# A nanobody against the PH domain of a Dictyostelium G protein alpha-3 subunit

The target was the PH domain of guanine nucleotide-binding protein alpha-3 subunit from Dictyostelium discoideum: RETLRAYLSKKGHVVKNWKLRLFVLKPGSSYMEYFVDETKEQQHLPQGRVPLYGTRVMEYVYNSNNNPREFCLSVETENKNWIISTGSKAQQLEWIEAIKHAIE

The starting binder was a nanobody (VHH): QVQLVESGGGLVQPGGSLRLSCVDSRSISSSYYMNWYRQAPGKERELVAALDNYGNPLYADSVKGRFTISRDNAKNTVYLQMRDLKPEDTAVYYCNLLLVYGSGPSPWGQGTQVTVSS

Computed backbone of the complex, before any changes:
């Protein structure tokens, strides 16, 4: 399997707005990483990491009158949950399946 | 071998419009994101718009409803149509390709300057 890359929107943990991040899922990694951009990826300077052990991924319905988002997924870990918005249903399903495969 | 050339920038008044172009002389035959980025003075580069590998657009919240990304496959060209421009849109705009699968990114080009000033 090859590394999967996409810009996706994630809900911020400190400032609760949506942030675009480059998500990178490498084969055999115990983490999915996200970066501000490709330059930070090349520098190996992730903005954050999503652990893939003890983790669940699922479709997520995000309803907000102020900032609605379609095609969301959640990644739940012991101490932190990520809410991630994709650009389409097809992208949502692709990323859910890729993350599920990486968890296994 | 960088093959992406950005153009279409300029000086425009607030509320105005510009269309940026990014031309790739190589055939785009793989799954790529076709992305527009910008970098304002003293700030880090940020993604403003992307086309995913299914052809669907993704926008930063700051530009949603005002910017439109599109592609003309016959010309190997990706456009960023910018409307209702604001002073905060002032930046150098860059185009780049992101491989969805496999190896790493293309080098950055020189970009095209957009200045929104009254």
């Amino acid at each position: 399997r090859e590394t999967l890359r996409a810009y996706l929107s994630k809900k911020g943990h400190v400032v609760k707005n949506w942030k675009l991040r480059l998500f990178v899922l490498k084969p055999g990694s115990s983490y999915m990483e996200y970066f501000v951009d490709e330059t930070k990826e090349q520098q190996h300077l992730p903005q954050g990491r999503v652990p893939l052990y003890g983790t669940r991924v699922m479709e997520y319905v995000y309803n907000s009158n102020n900032n609605p988002r379609e095609f969301c997924l959640s990644v739940e870990t012991e101490n932190k949950n990520w809410i991630i918005s994709t650009g389409s249903k097809a992208q949502q399903l692709e990323w859910i399946e890729a993350i599920k495969h990486a968890i296994e | 071998q960088v093959q992406l050339v950005e153009s279409g920038g300029g000086l425009v008044q607030p509320g105005g419009s510009l269309r940026l172009s990014c031309v790739d002389s190589r055939s785009i035959s793989s799954s790529y994101y076709m992305n527009w980025y910008r970098q304002a003075p003293g700030k880090e580069r940020e993604l403003v718009a992307a086309l995913d590998n299914y052809g669907n657009p993704l926008y930063a919240d700051s530009v949603k409803g005002r910017f439109t990304i599109s592609r003309d496959n016959a010309k190997n060209t990706v456009y960023l149509q910018m409307r209702d421009l604001k002073p905060e849109d002032t930046a150098v705009y860059y185009c780049n390709l992101l491989l969805v699968y496999g190896s790493g990114p293309s080098p950055w080009g020189q970009g095209t300057q957009v200045t929104v000033s009254s």

The site comprised a strand face bearing the target's Arg5, Tyr7, Leu20 and Leu22, bordered by helical residues including Glu38, Gln91 and Glu94. The nanobody's CDR3 ran alongside target residues 2–5, while CDR1, CDR2 and the framework gathered around Tyr7.

All structures and binding outcomes here came from computational prediction, not measurement. Numbering is sequential along each chain, without an antibody scheme. Each variant was built on and compared with the incumbent, the best design up to that point. Replacements always refer to the binder.

## CDR3 and the loops near Gln91

The first variant combined Tyr54→Lys in CDR2 with Leu98→His in CDR3. Tyr54 had rested on the target's Ala90 and Gln91, and Leu98 among Arg5, Tyr7, Leu22 and Glu38. With these replacements, the binder was predicted to bind far less avidly. No reliable pose emerged. Both changes put polar groups where hydrophobic surface had been in contact, so either could have been responsible.

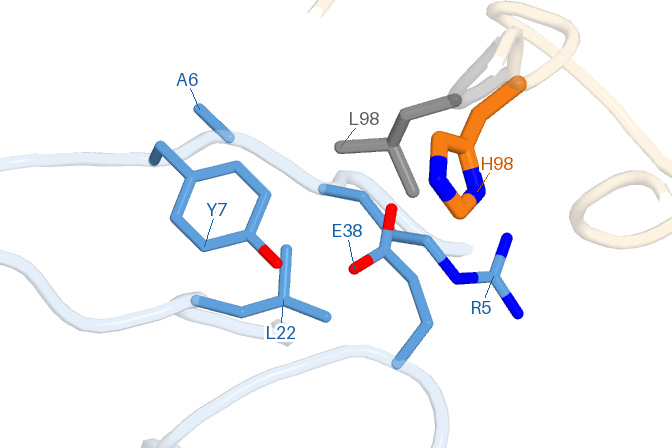
Leu98→His overlaid on the incumbent's pose near Arg5, Tyr7, Leu22 and Glu38, with the old side chain gray, the new one orange and target residues blue. The close-ups each come from a single predicted structure, whose polar contacts are dashed; some don't hold up in repeat predictions, and the text doesn't count them.

Val100→Asn and Gly102→Tyr altered CDR3 residues whose backbones formed hydrogen bonds, Val100 with the target's Arg5 and Gly102 with Glu2, Thr3 and Arg5. This variant lost predicted affinity, and its placement was uncertain. Asparagine favors extended strands less than valine does, and tyrosine needs more room than glycine; either might have disturbed the backbone pairing.

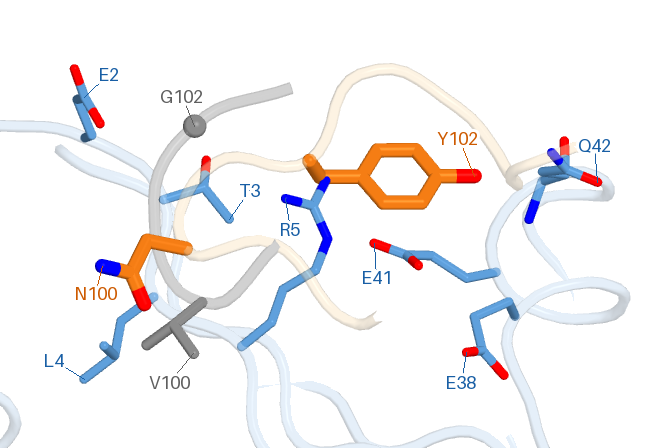
Val100→Asn and Gly102→Tyr overlaid on the incumbent's pose beside target Glu2, Thr3, Leu4 and Arg5.

Tyr33→Met in CDR1 came with Asn56→His in CDR2. Tyr33 had contacted the target's Ala6 and Tyr7 and hydrogen-bonded to Gln91, while Asn56 only grazed Gly87 and Ser88. The binder was expected to bind far more avidly than the incumbent, and it took over that role. Met33 lay against Ala6, and His56 against Gly87 and Ser88. The Leu99 backbone gained a bond to Arg5, while Gly102 lost its bonds to Glu2 and Arg5. Flexible methionine may have let the surfaces settle together, although this pair could not apportion the credit.

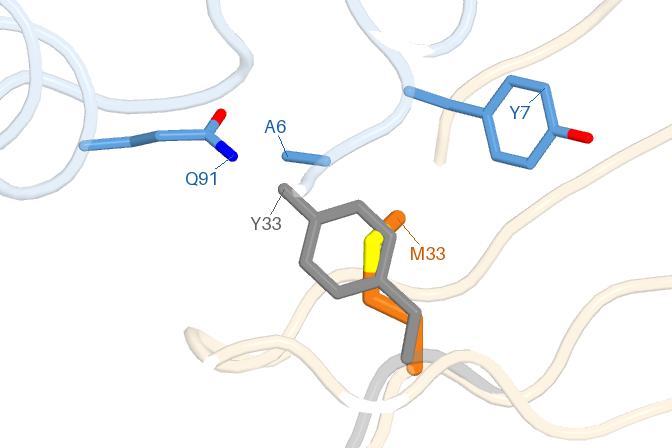
Tyr33→Met beside the target's Ala6, Tyr7 and Gln91.

## CDR2 and position 99

Asn53→Lys was paired with Leu99→Tyr. Asn53 had sat at the fringe of the target's Gln91 and Glu94, and Leu99 bound Arg5 through its backbone. The prediction was a probable loss in affinity. Tyr99 kept the backbone bond and Lys53 formed a salt bridge with Glu94, but the binder's Tyr101 stopped packing against that glutamate. An exposed ion pair may have been poor compensation.

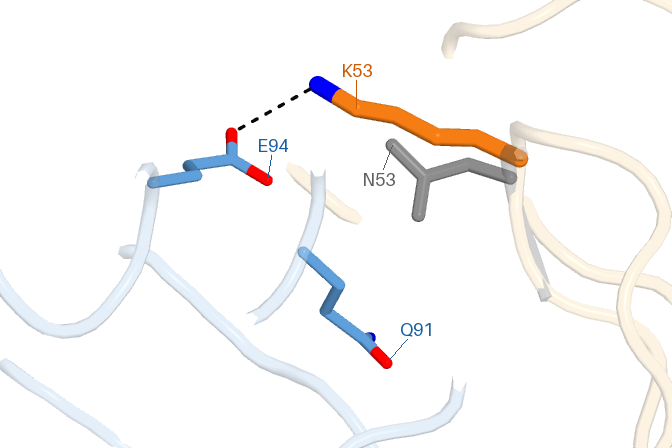
Asn53→Lys near the target's Gln91 and Glu94.

Asn53→Asp brought the opposite charge to the same spot, alongside Tyr59→Asp at a CDR2 residue that had brushed the target's Leu20. With both aspartates, the modelled binder bound far less avidly and had no dependable pose. Repulsion between Asp53 and Glu94 was a plausible cause, as was a charge beside nonpolar Leu20.

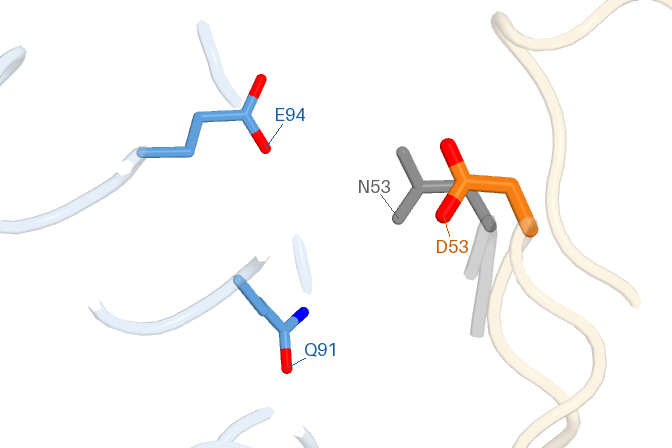
Asn53→Asp overlaid on the incumbent's pose near target Gln91 and Glu94.

Tyr59→His was combined with Leu99→Tyr, again altering the marginal contact with Leu20 and a residue backbone-bonded to Arg5. The variant kept about the same predicted affinity, and the incumbent stayed. Both contacts persisted. A backbone bond can survive a change of side chain, and the apparent tolerance of Tyr99 pointed to Lys53 as the earlier liability.

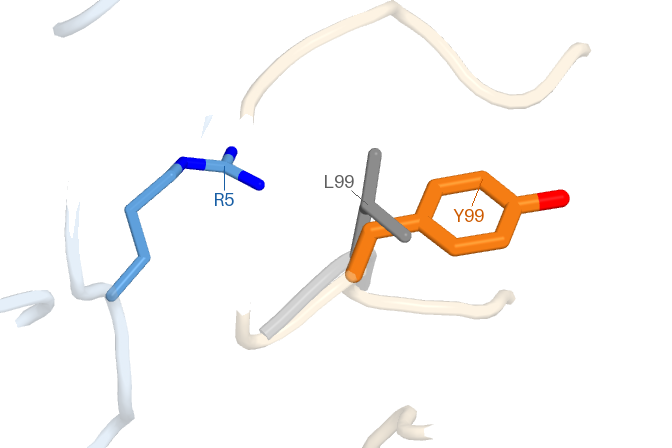
Leu99→Tyr beside the target's Arg5.

## The strand face and the helix at Glu94

Tyr59→Phe accompanied Leu98→Thr. Tyr59 had scarcely reached the target's Leu20, whereas Leu98 nestled among Arg5, Tyr7, Leu22 and Glu38. This binder was expected to bind less avidly than the incumbent. Phe59 remained peripheral. Thr98 hydrogen-bonded to Glu38 but lost leucine's other contacts. The shorter side chain probably left that patch underfilled, despite new interactions from the binder's Met33, His56 and Gly102.

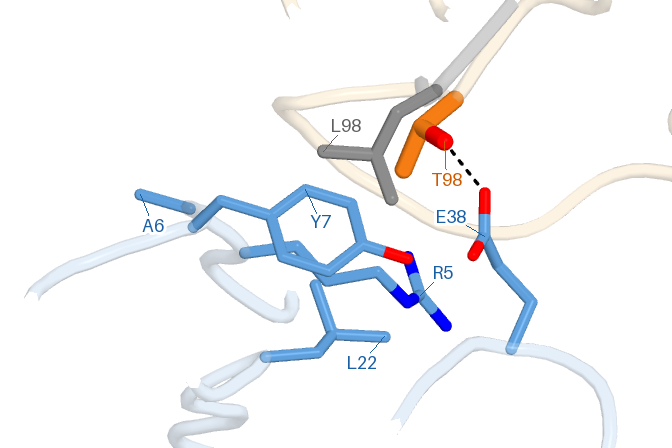
Leu98→Thr among the target's Arg5, Tyr7, Leu22 and Glu38.

Leu58→Met and Tyr101→Phe were made together. Leu58 had covered the target's Tyr7 and Leu20; Tyr101 had lain against Leu4 and Glu94, hydrogen-bonding to the latter. The computed verdict was a large loss in affinity. Met58 retained both partners, but Phe101 kept only Leu4. The backbone bond from Leu99 to Arg5 also disappeared, though Gly102 gained one. The missing tyrosine hydroxyl was a likely contributor, with the share of Met58 unresolved.

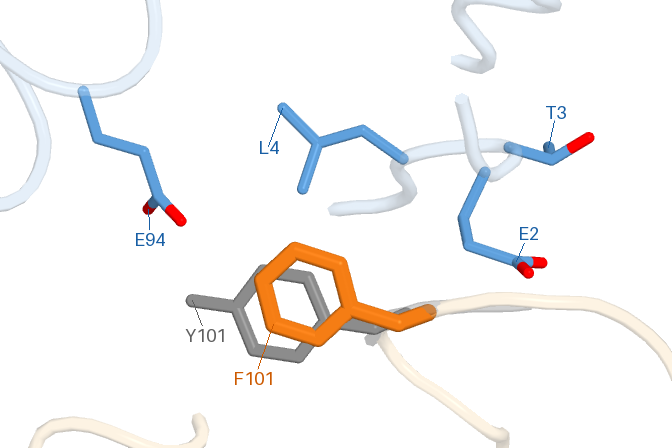
Tyr101→Phe near the target's Leu4 and Glu94.

Val100→Ile and Gly102→Ala each added a carbon to residues that paired with the target backbone, at Arg5 and Thr3 respectively. With them, the binder was predicted to bind much as before, and neither was retained. Ile100, β-branched like valine, preserved its bond. The Ala102 backbone bonded to Arg5 in place of Thr3, apparently an even exchange.

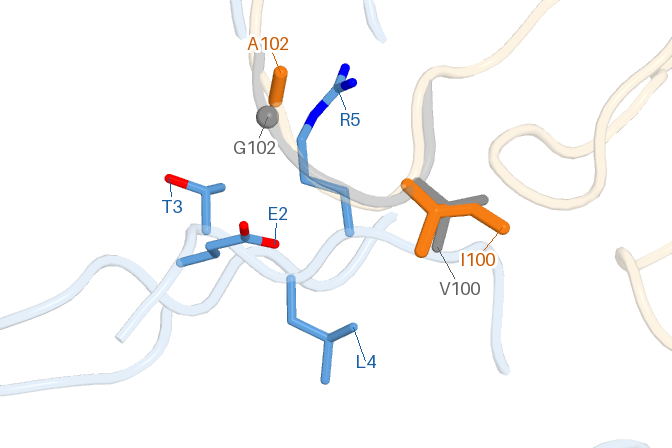
Val100→Ile and Gly102→Ala alongside target Thr3, Leu4 and Arg5.

Asp52→Glu was joined by Tyr54→Thr in CDR2. Asp52 had only skimmed the target's Gly87 and Gln91, while Tyr54 by now lay across Ala90, Gln91 and Glu94 and hydrogen-bonded to Glu94. The variant lost a great deal of predicted affinity and could not be placed reliably. Threonine was probably too short to cover the helix as the ring had, though the longer acid at position 52 may also have interfered.

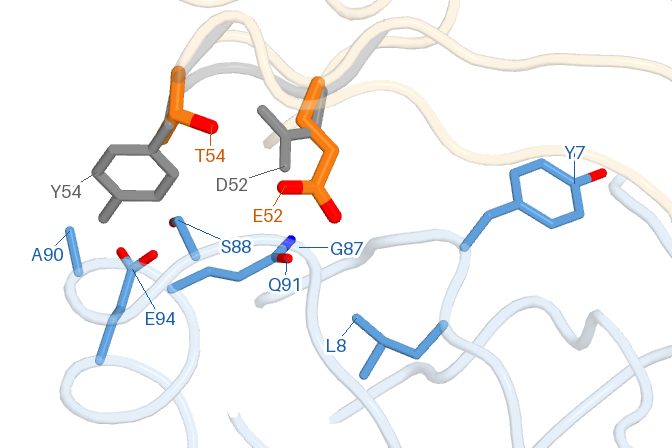
Asp52→Glu and Tyr54→Thr overlaid on the incumbent's pose near target Gly87, Ala90, Gln91 and Glu94.

## Around Arg5 and Tyr7

Ser103→Tyr enlarged a CDR3 residue that had made only glancing contact with the target's Arg5. The binder was expected to bind more avidly than the incumbent and replaced it. Tyr103 lay against Thr3, Arg5 and Glu41 and hydrogen-bonded to Glu41. Met33 also reached Tyr7, and the Gly102 backbone regained Arg5. Tyrosine seemed well matched here, offering a flat ring to the arginine and a hydroxyl to the glutamate.

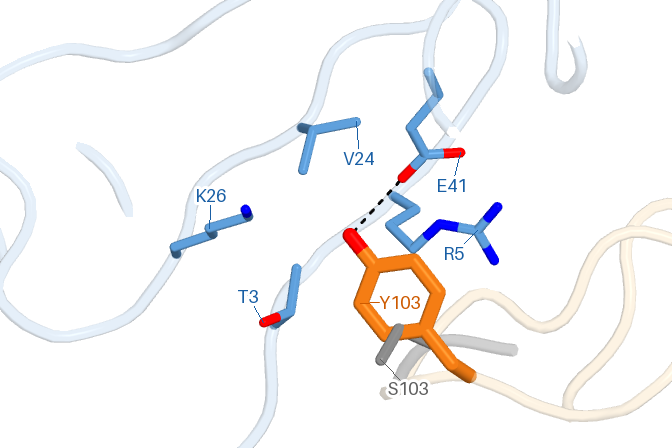
Ser103→Tyr beside the target's Thr3, Arg5 and Glu41.

Leu58→Val shortened a side chain resting on the target's Tyr7, and Leu99→Asp placed an acid where the backbone bonded to Arg5. The model indicated a large drop in affinity, with no trustworthy pose. Valine may have fallen short of Tyr7, or aspartate, which is poorly suited to strands, may have unsettled CDR3.

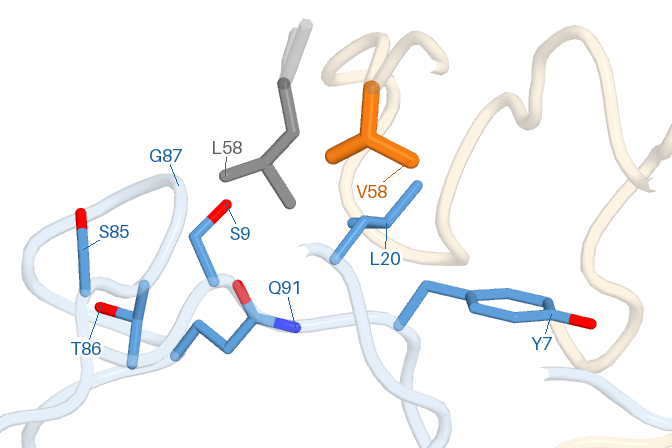
Leu58→Val near the target's Tyr7 and Leu20.

Leu98→Tyr, made alone, put a ring into the space bounded by the target's Arg5, Tyr7, Leu22 and Glu38. With it, the binder was predicted to bind far less avidly. Tyr98 gained hydrogen bonds to Arg5 and Glu41 but lost Tyr7. Elsewhere, the binder's Asn35 parted from Tyr7, Leu47 from Leu20, and Tyr103 from Thr3. The ring probably wedged the surfaces apart. Together with the histidine and threonine variants, this suggested a need for leucine's size and nonpolar character.

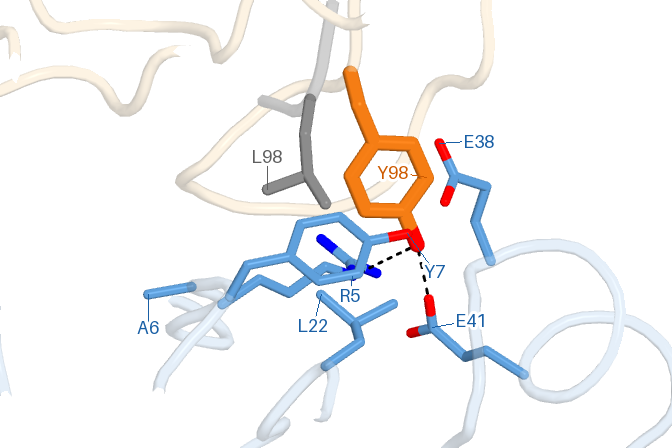
Leu98→Tyr among the target's Arg5, Tyr7, Leu22, Glu38 and Glu41.

Leu99→Phe and Val100→Ile changed neighbors that both bound the target's Arg5 through the main chain. The variant held roughly the same predicted affinity and was not adopted. Both bonds survived, although the binder's Asn35 lost contact with Tyr7. These hydrophobic, strand-compatible side chains presumably left the pairing undisturbed.

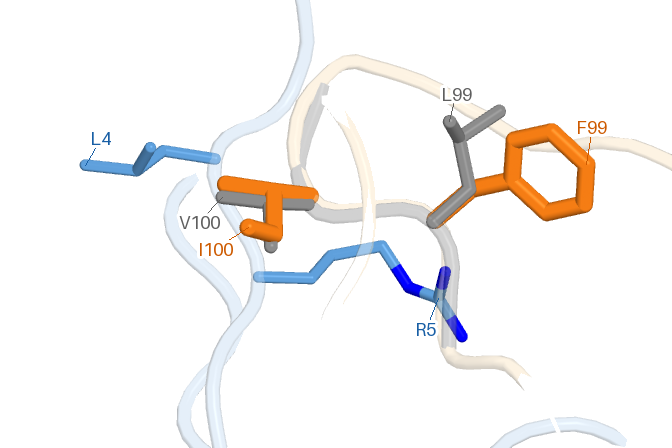
Leu99→Phe and Val100→Ile beside the target's Leu4 and Arg5.

Val100→Gln introduced an unbranched, polar side chain where the backbone paired with the target's Arg5. This binder was expected to bind less avidly than the incumbent. The bond remained and Leu98 even gained contact with Ala6, so the contacts did not explain the loss. A preference for β-branched hydrophobic residues would fit the isoleucine, asparagine and glutamine results.

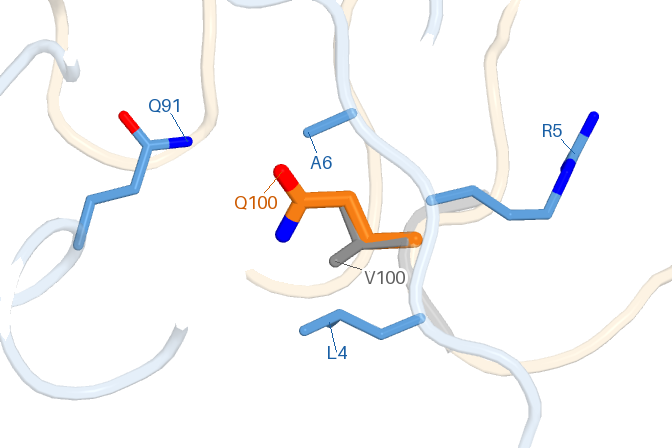
Val100→Gln near the target's Leu4, Arg5, Ala6 and Gln91.

## The rim near Gly87, Glu94 and Glu41

Tyr101→Phe was next made alone, in a residue that touched the target's Leu4 and hydrogen-bonded to Glu94. The prediction was a probable loss in affinity. Phe101 stayed on Leu4 but released Glu94, and new packing by Tyr54 against that glutamate did not compensate. Since only the hydroxyl had been removed, its hydrogen bond was very likely valuable.

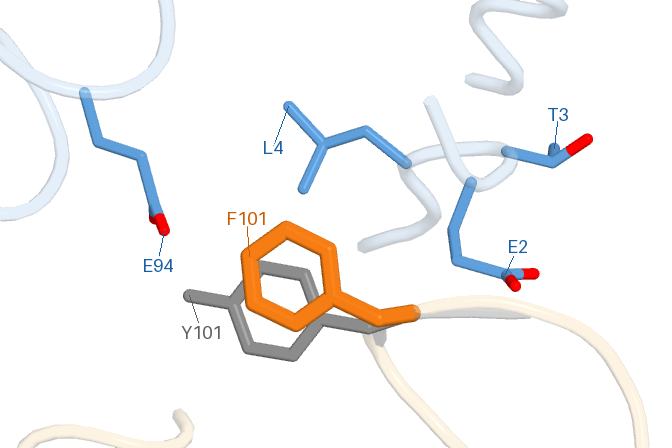
Tyr101→Phe by the target's Leu4 and Glu94.

His56→Asn restored the starting residue where histidine leaned on the target's Gly87. With this reversion, the modelled binder bound about as before, and His56 was kept. Asn56 contacted Gly87 and hydrogen-bonded to its backbone. Histidine thus seemed dispensable in this background, implying that Tyr33→Met had supplied most of their joint gain.

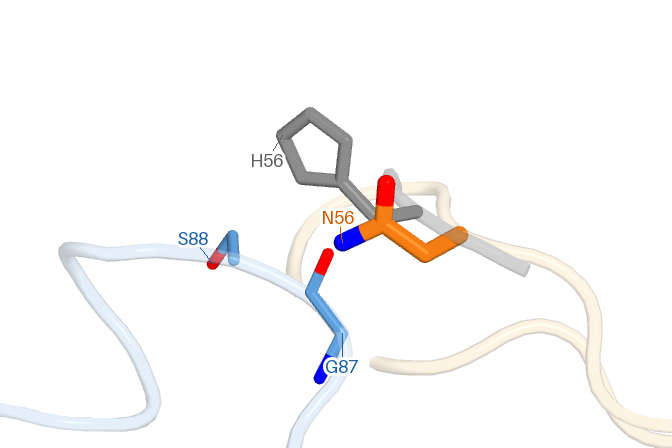
His56→Asn beside the target's Gly87 and Ser88.

Ser30→Arg in CDR1 was combined with Asp52→Ser. Ser30 had no persistent target contact, and Asp52 lightly touched Gly87 and Gln91. The variant gained predicted affinity and became the incumbent. Arg30 found no stable partner and Ser52 only grazed Gln91, while Tyr54 gained packing on Glu94 and Asn35 lost Tyr7. Direct contacts explained little. Both replacements made the binder more positive, which may have suited the glutamates around the site.

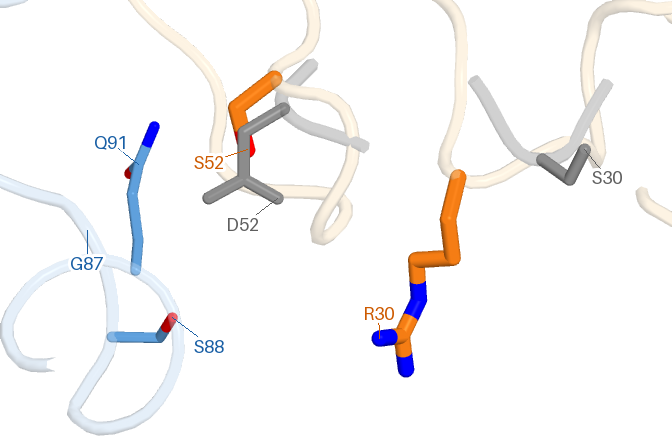
Ser30→Arg and Asp52→Ser, shown with the target's Gly87, Ser88 and Gln91.

Tyr101→Arg and Tyr103→Gly removed a pair of CDR3 rings. Tyr101 had engaged the target's Leu4 and Glu94, and Tyr103 had engaged Thr3, Arg5 and Glu41. The binder was expected to bind far less avidly than the incumbent. Arg101 kept Leu4 and formed a salt bridge with Glu94, but Gly103 hardly reached Arg5. Tyr54 lost its packing on Glu94, while Ala50 gained Tyr7. Losing Tyr103 probably accounted for part of the decline; the effect of Arg101 could not be separated.

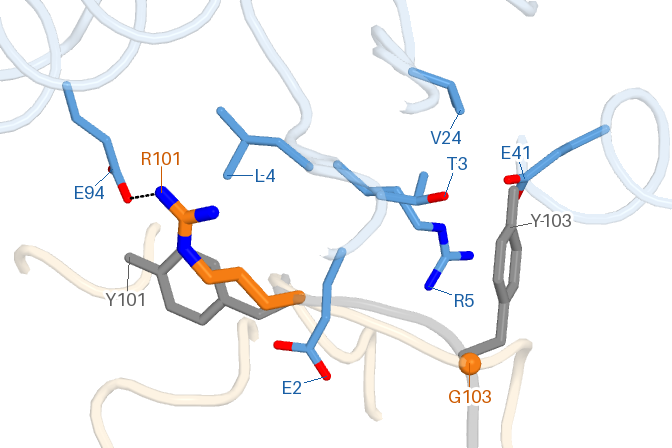
Tyr101→Arg and Tyr103→Gly near the target's Thr3, Leu4, Arg5, Glu41 and Glu94.

## The complete interface

The best design overall carried Ser30→Arg, Tyr33→Met, Asp52→Ser, Asn56→His and Ser103→Tyr: QVQLVESGGGLVQPGGSLRLSCVDSRSISRSYMMNWYRQAPGKERELVAALSNYGHPLYADSVKGRFTISRDNAKNTVYLQMRDLKPEDTAVYYCNLLLVYGYGPSPWGQGTQVTVSS

It was predicted to bind far better than the starting nanobody, with a confidently modelled interface. Its framework contributed a hydrogen bond from Tyr37 to the target's Glu38 and a salt bridge from Glu44 to Lys40, although Lys64 remained near the like-charged Arg69.

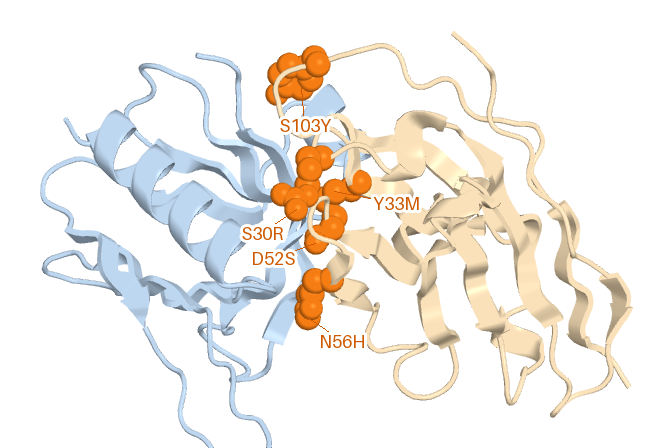
The final complex, with the target pale blue, the binder pale orange and side chains that differ from the start as orange spheres.

The predictions favored a nonpolar center over the target's Ala6, Tyr7, Leu20 and Leu22, supplied by the binder's Met33, Leu47, Leu58 and especially Leu98. Around it they favored tyrosines that both packed and hydrogen-bonded to glutamates: Tyr54 and Tyr101 at Glu94, and Tyr103 at Glu41. CDR3 backbone bonds to Thr3 and Arg5 fared best with a hydrophobic or aromatic residue at 99, valine or isoleucine at 100, and a small residue at 102. Positions 56 and 59 allowed some latitude.

The predictions argued against a ring at 98, a polar side chain at 100 and removal of the Tyr101 hydroxyl. Less directly, because the evidence came from paired replacements, they discouraged shrinking Leu98, charging position 53 or adding acids to CDR2. New salt bridges and hydrogen bonds did not rescue variants that gave up existing packing.